Mutating a nanobody against a Pseudoalteromonas HPt domain

The target is an HPt (histidine phosphotransfer) domain-containing protein from Pseudoalteromonas, and the sequence used here may cover only one domain of it.

Target sequence: MIDKKVFAQLSYDVGEELALQLLSVYVTESREQIKELAISDSLDAIQYLAHILKSNSSSFGACLLAQKCELIEMTAKHHDIKLCELTPLIEKATTLAEQAFSDAIKLIVSKQANHS

The binder is a 123-residue nanobody (VHH), starting from: QVQLQESGGGLVQAGGSLRVSCAASGRTFSIEGQAWFRQAPGKEREFLAAMLWNLMLLYGDSVRGRFTISRDYAKNSVDLQLDGLRPEDTAVYYCAAKTHRNILLGPEEFDYWGQGTQVTVSS

This is the structural model for those sequences.
């Protein structure tokens, strides 16, 4: 889910039209990153993807996804971690991402309809 | 490293047009986004336009419809076309580049900056 206070602050800071464009970029790019995360067999790739997803999710108010991505990033940094230990975390992140993207798309559509 | 050099600034009358260009050199393969900002005296640096790694174009709300970002393939530069200029557009115009894919476009997101080019719009 998207924290509406976080998005409202972004809209105030950069303007509503740019904020909506940035949110659209977030959905498009993060959806691809979640897919790549789910099929990755590299701890380095998982760390990188989780870091980017955490940072961008925090910026747009997808707070539950950001928290899960932080846990994935930190877990993947342990030198004796196995990929199979990350699987349930990545599956949860995928579920949280789809919820956040759905909410973000509804927000974009509702704001664009009000301007039409 | 990446080096950025702006050009094309100058004095123009209100209602006029100007084109500013940003040439990048060095490790340009590492660039994930380029942007134009401006800073008027006593004001904070303002985002104008960006071109991202996926070739998406983004515009600040105050300049959408008047300013156009594009790539000039002959010059290998990222340009900003400034149309319908007003005295309040008077500022130093900066080119910036970032090497990461964070989506927000605040000045803190950009690692490399040009020295700026002055645009002055007379009334």
């Amino acid at each position: 889910m998207i924290d509406k206070k976080v998005f409202a602050q972004l809209s105030y800071d950069v303007g509503e039209e740019l904020a909506l464009q940035l949110l659209s970029v977030y959905v498009t790019e993060s959806r691809e990153q979640i897919k790549e995360l789910a099929i990755s067999d590299s701890l380095d790739a998982i760390q990188y993807l989780a870091h980017i997803l955490k940072s961008n999710s925090s910026s747009f108010g997808a707070c539950l996804l950001a928290q899960k991505c932080e846990l994935i990033e930190m877990t993947a940094k342990h030198h004796d971690i196995k990929l199979c230990e990350l699987t349930p975390l990545i599956e949860k992140a995928t579920t949280l991402a789809e919820q956040a993207f759905s909410d973000a798309i509804k927000l974009i559509v509702s704001k664009q309809a009000n301007h039409s | 490293q990446v080096q950025l050099q702006e050009s094309g600034g100058g004095l123009v009358q209100a209602g006029g047009s100007l084109r500013v260009s940003c040439a990048a050199s060095g490790r340009t393969f590492s660039i994930e986004g380029q942007a134009w900002f401006r800073q008027a005296p006593g004001k904070e640096r303002e985002f104008l336009a960006a071109m991202l790694w996926n070739l998406m174009l983004l515009y600040g709300d105050s300049v959408r419809g008047r300013f156009t970002i594009s790539r000039d393939y002959a010059k290998n530069s990222v340009d900003l076309q400034l149309d319908g200029l007003r005295p309040e557009d008077t500022a130093v115009y900066y080119c910036a580049a970032k090497t990461h894919r964070n989506i927000l476009l605040g000045p803190e997101e950009f690692d490399y900056w040009g020295q700026g080019t002055q645009v002055t719009v007379s009334s």

The site is almost entirely helical. Target residues L18, L22, V25, Y26 and F60 supply nonpolar surface, with polar groups from E16, E17, Q21, E29, N56 and S59 nearby. Numbering runs sequentially along each chain and follows no antibody scheme. Nobody has measured binding here, so every structure and outcome below is a computed prediction.

The starting binder meets this site with CDR2 (W53, N54, M56, L58), CDR3 (notably I103, L104 and L105) and framework residues F47 and D61. Each variant is built on the best design so far, the incumbent, and compared with it.

Variant 1. L58Y is predicted to destabilize the complex severely. The binder's L58, in CDR2, rests against target L18 and Q21. With tyrosine there, no reliable pose emerges, so there are no new contacts to inspect. The ring may be too bulky, or its hydroxyl may be unwelcome beside the target's leucine. The starting design stays.

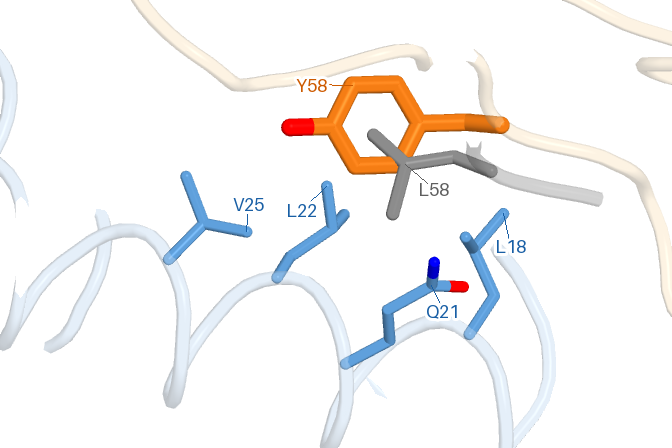
L58Y with target L18, Q21, L22 and V25, showing the old side chain in gray, the new one in orange and target residues in blue. Here and below, any dashes link polar atoms that lie close in one sampled model; the discussion ignores those that don't recur across predictions.

Variant 2. With L58F, predicted binding deteriorates sharply versus the incumbent. Again the leucine that meets target L18 and Q21 is gone, and again the complex cannot be placed with confidence. Phenylalanine has no hydroxyl, so the size or flat shape of the ring is the likelier problem in both variants.

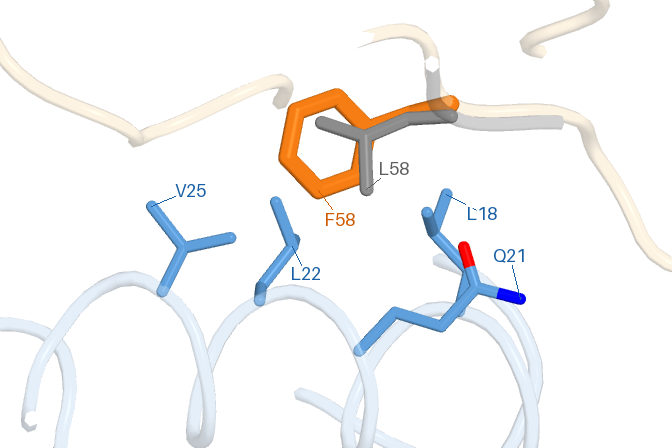
L58F with target L18, Q21, L22 and V25.

Variant 3. As a result of M56Y, predicted affinity increases. The binder's M56, in CDR2, touches only target V25. Tyrosine keeps that contact, extends over T28 and E29, and hydrogen-bonds to E29. This suits a spot where nonpolar surface meets an acid, since the ring can cover the valine while the hydroxyl donates to the carboxylate. M56Y is carried forward in the new incumbent.

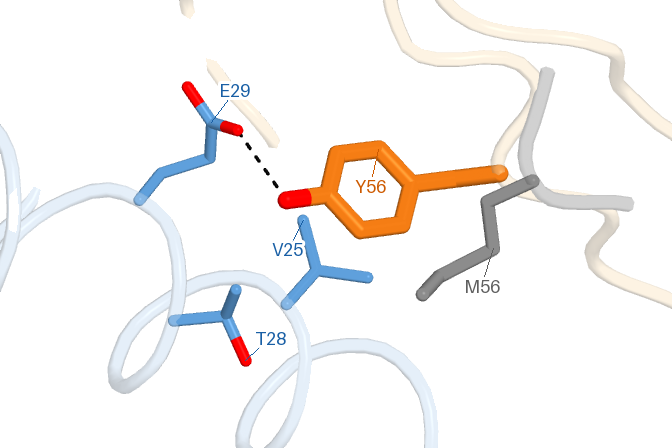
M56Y with target V25, T28 and E29.

Variant 4. The binder with L105D is expected to underperform the incumbent by a wide margin. L105, in CDR3, lies against target L22, whereas the aspartate variant has no trustworthy pose. Pushing a carboxylate against leucine would cost it its water and offer no polar partner in return, a plausible reason for the loss.

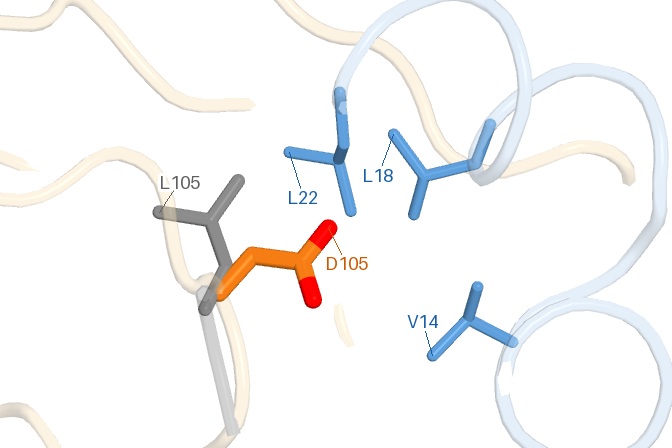
L105D laid onto the earlier design's pose, with target V14, L18 and L22.

Variant 5. The modelled effect of I103T is strongly detrimental. I103, in CDR3, nestles among target L22, V25, Y26, N56 and F60, and its backbone hydrogen-bonds to N56. Threonine yields no dependable complex. It keeps the branching of isoleucine but is shorter and polar, so it probably fills this largely hydrophobic pocket poorly.

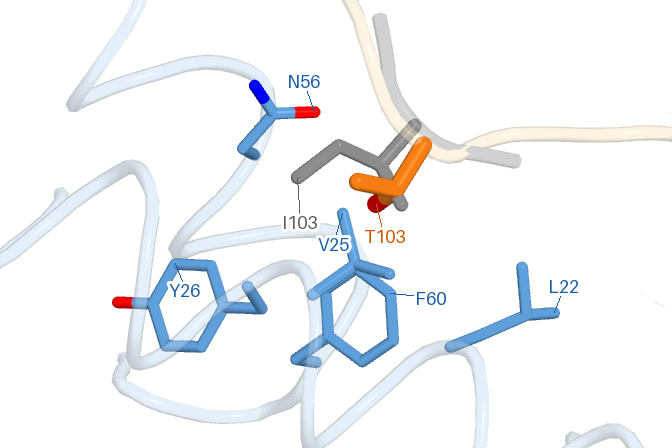
I103T laid onto the earlier design's pose, with target L22, V25, Y26, N56 and F60.

Variant 6. Together, R101K and L104P are predicted to stabilize the complex. Both sit in CDR3. Lysine keeps the backbone hydrogen bond that arginine makes to target N56. Proline retains the contacts of L104 with target S59 and F60 but gives up L10. These contacts don't explain the gain. Proline may stiffen the loop in a useful shape, but neither mutation is tested alone, so neither can take the credit. Both join M56Y in the incumbent.

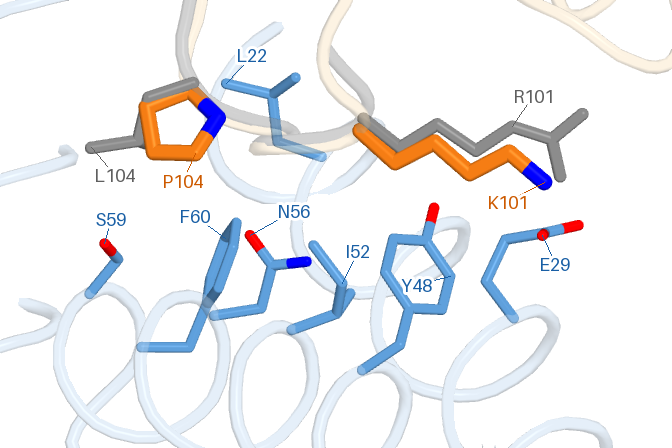
R101K and L104P with target residues including N56, S59 and F60.

Variant 7. With N54H and L58S, computed binding falls far below that of the incumbent. In CDR2, N54 hydrogen-bonds to target E29, and L58 now touches target L22 as well as L18 and Q21. The double mutant has no reliable pose. A polar contact and a nonpolar one are disturbed at once, and this variant cannot separate their effects.

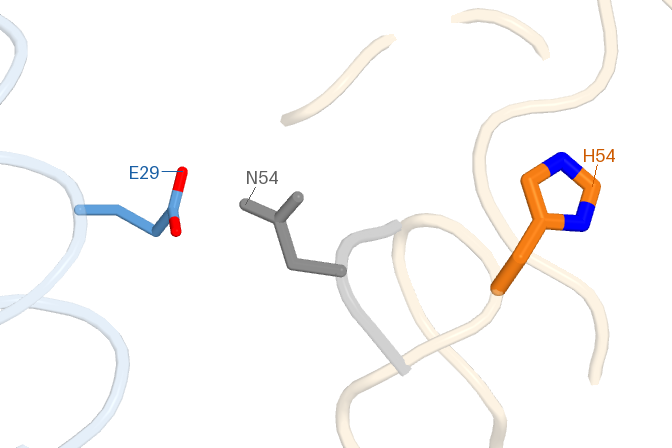
N54H laid onto the earlier design's pose, with target E29.

Variant 8. As a result of L58S alone, predicted affinity drops steeply, again without a credible pose. Serine is presumably too small and polar to cover target L18 and L22. This mutation is enough to account for the previous result, leaving the effect of N54H unknown. Taken with the aromatic variants, it suggests that position 58 needs both the nonpolar character and the shape of leucine.

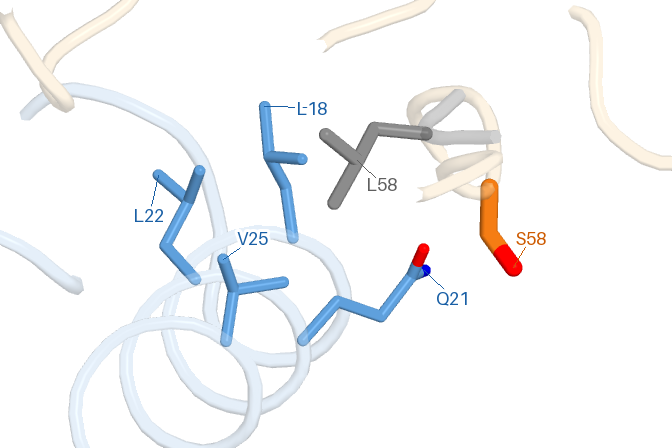
L58S laid onto the earlier design's pose, with target L18, Q21, L22 and V25.

Variant 9. The L105A binder is predicted to trail the incumbent badly. Alanine only grazes target L22, which leucine packs against. Elsewhere, binder W53 and N54 lose their hydrogen bonds to E29, and L58 leaves L18. The binder's Y59 gains a backbone hydrogen bond to Q21 and K101 meets I52, evidently without compensating. Alanine is uncharged, so the loss of leucine's packing may underlie the aspartate result too.

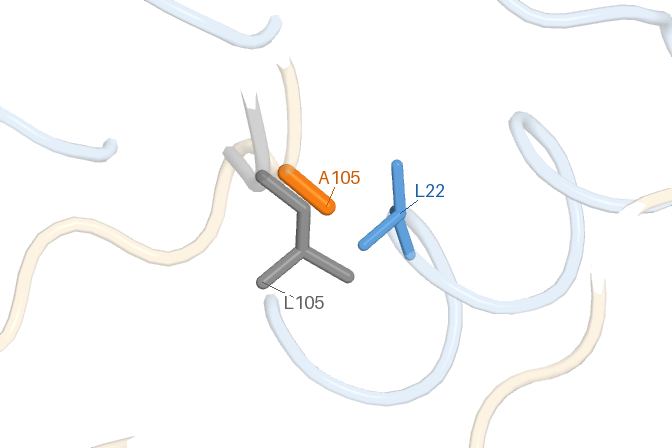
L105A with target L22.

Variant 10. The predicted effect of L57I is roughly neutral. Either side chain at this CDR2 position just brushes target Q21, so swapping one isomer for the other probably changes little that the target meets. The incumbent keeps L57.

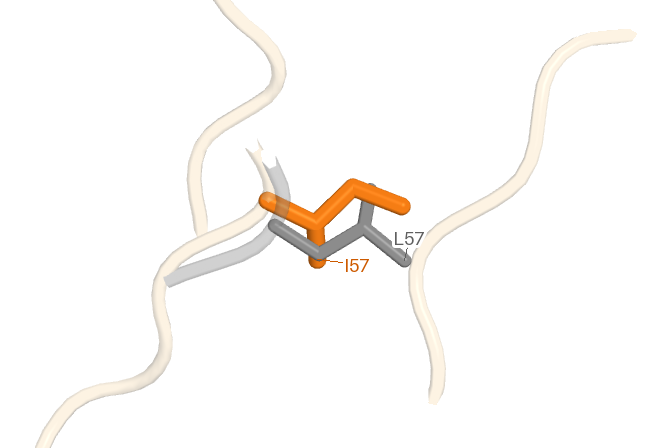
L57I, with no target residue close enough to be drawn.

Variant 11. W53R with K101I greatly destabilizes the modelled complex. The binder's W53 packs against target E29 and hydrogen-bonds to it, and arginine replaces this with a salt bridge. I101 touches target I52 but lacks the backbone hydrogen bond to N56. Meanwhile, binder N54 loses its bond to E29, I103 loses L22 and P104 loses S59. Neither mutation can be blamed alone, but a new charge pair clearly does not guarantee a better prediction.

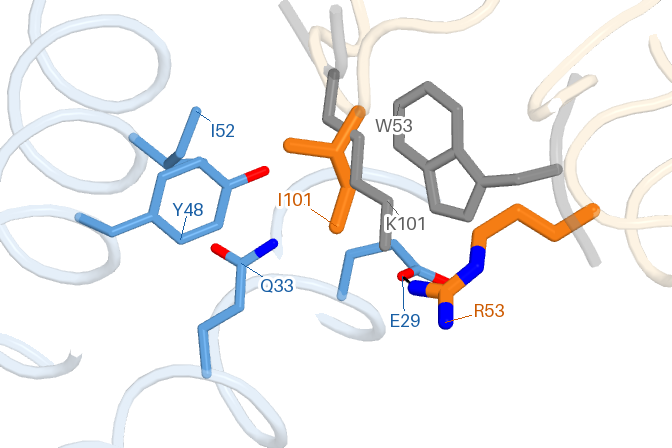
W53R and K101I with target E29, Q33, Y48 and I52.

Variant 12. With W53Y, predicted binding holds about steady versus the incumbent. Tyrosine still lies against target E29, although the hydrogen bonds to it from positions 53 and 54 both disappear, and binder K101 picks up I52. Those bonds therefore look dispensable here, perhaps because a large aromatic ring still provides the packing. W53 stays.

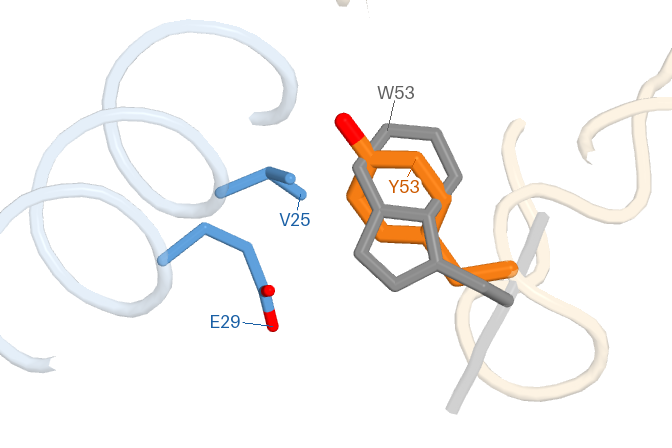
W53Y with target V25 and E29.

Variant 13. I103A causes a large decrease in expected affinity. Alanine keeps the backbone hydrogen bond to target N56 and the contact with F60, but no longer reaches L22, V25 or Y26. Binder W53 gains V25, while W53 and N54 lose their bonds to E29 and P104 loses F60. As with threonine, an underfilled pocket is the likely cause, and the backbone bond does not make up for it.

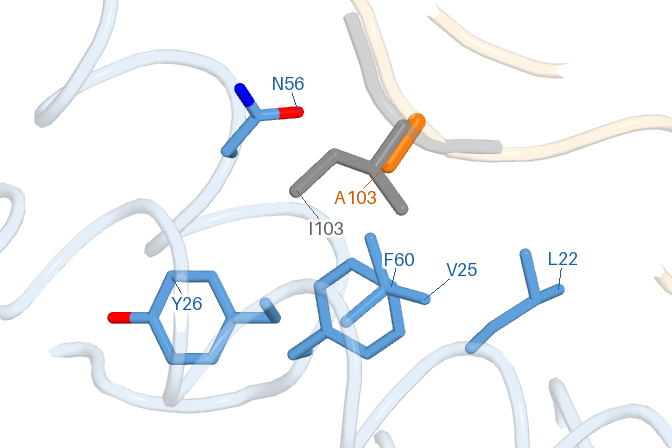
I103A with target L22, V25, Y26, N56 and F60.

Variant 14. The binder with K101G and I103V is predicted to fall well short of the incumbent. Both original residues hydrogen-bond through their backbones to target N56, and the variant has no convincing pose. Glycine could loosen CDR3, while valine offers one carbon less to the pocket around target L22, V25 and F60. Either or both could be responsible.

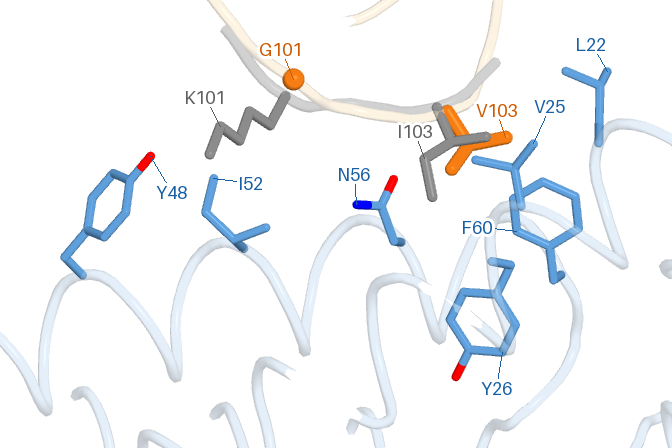
K101G and I103V laid onto the earlier design's pose, with target residues including L22, V25, Y26, N56 and F60.

Variant 15. The computed effect of L105Y on binding is very unfavorable. Tyrosine keeps target L22 and also reaches L10, and binder Y59 gains a backbone hydrogen bond to Q21. However, binder L58 loses L18 and L22, and I103 loses L22. The larger ring seems to pry its neighbors off the hydrophobic patch. With smaller, charged and larger replacements all faring poorly, a close fit appears to matter at 105.

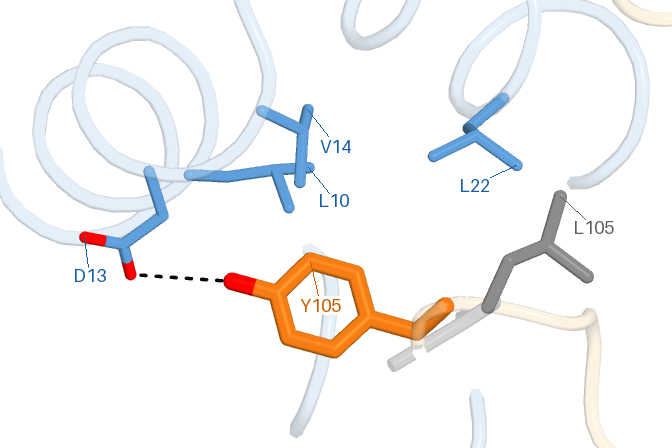
L105Y with target L10, D13, V14 and L22.

Variant 16. W53H is predicted to destabilize the complex, though less drastically than the other losses. Like tryptophan, histidine both packs against target E29 and hydrogen-bonds to it. Binder N54 loses its bond to E29, but that also happens with W53Y at no clear cost, so the contacts don't settle the cause. The smaller, more polar ring may simply pack less well.

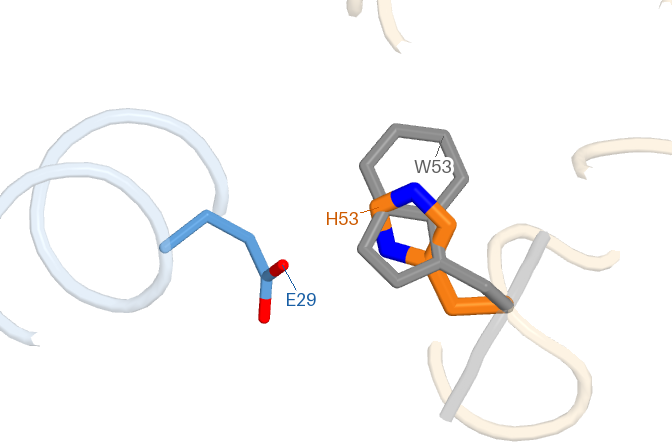
W53H with target E29.

The best design overall is variant 6, carrying M56Y, R101K and L104P. It is predicted to bind far better than the starting nanobody, and its interface is modelled with confidence.

Final sequence: QVQLQESGGGLVQAGGSLRVSCAASGRTFSIEGQAWFRQAPGKEREFLAAMLWNLYLLYGDSVRGRFTISRDYAKNSVDLQLDGLRPEDTAVYYCAAKTHKNIPLGPEEFDYWGQGTQVTVSS

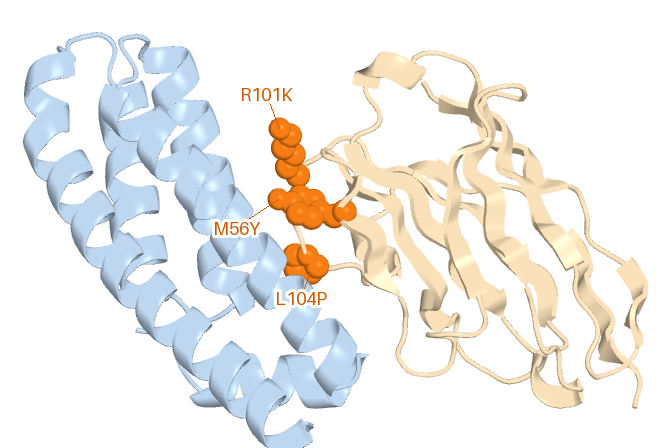
The whole final complex, with the target in pale blue, the binder in pale orange and the side chains that differ from the start as orange spheres.

The predictions favor a binder that covers the target's L18, L22, V25, Y26 and F60 with closely fitting aliphatic side chains: leucine at 58, isoleucine at 103 and leucine at 105. Around target E29, they favor tyrosine at 56, for both packing and a hydrogen bond, and a large aromatic at 53, either tryptophan or tyrosine. Lysine at 101 and proline at 104 are supported as a pair, while 57 accepts leucine or isoleucine.

The final model also has binder F47 against target L18, D61 hydrogen-bonding to the backbone of E16, E17 and L18, and N102 hydrogen-bonding to S55, though none of these positions is varied. The predictions argue against small or polar replacements at 58, 103 and 105, aromatic rings at 58 or 105, and histidine at 53. An added contact is a poor trade when it comes with lost packing around target L22.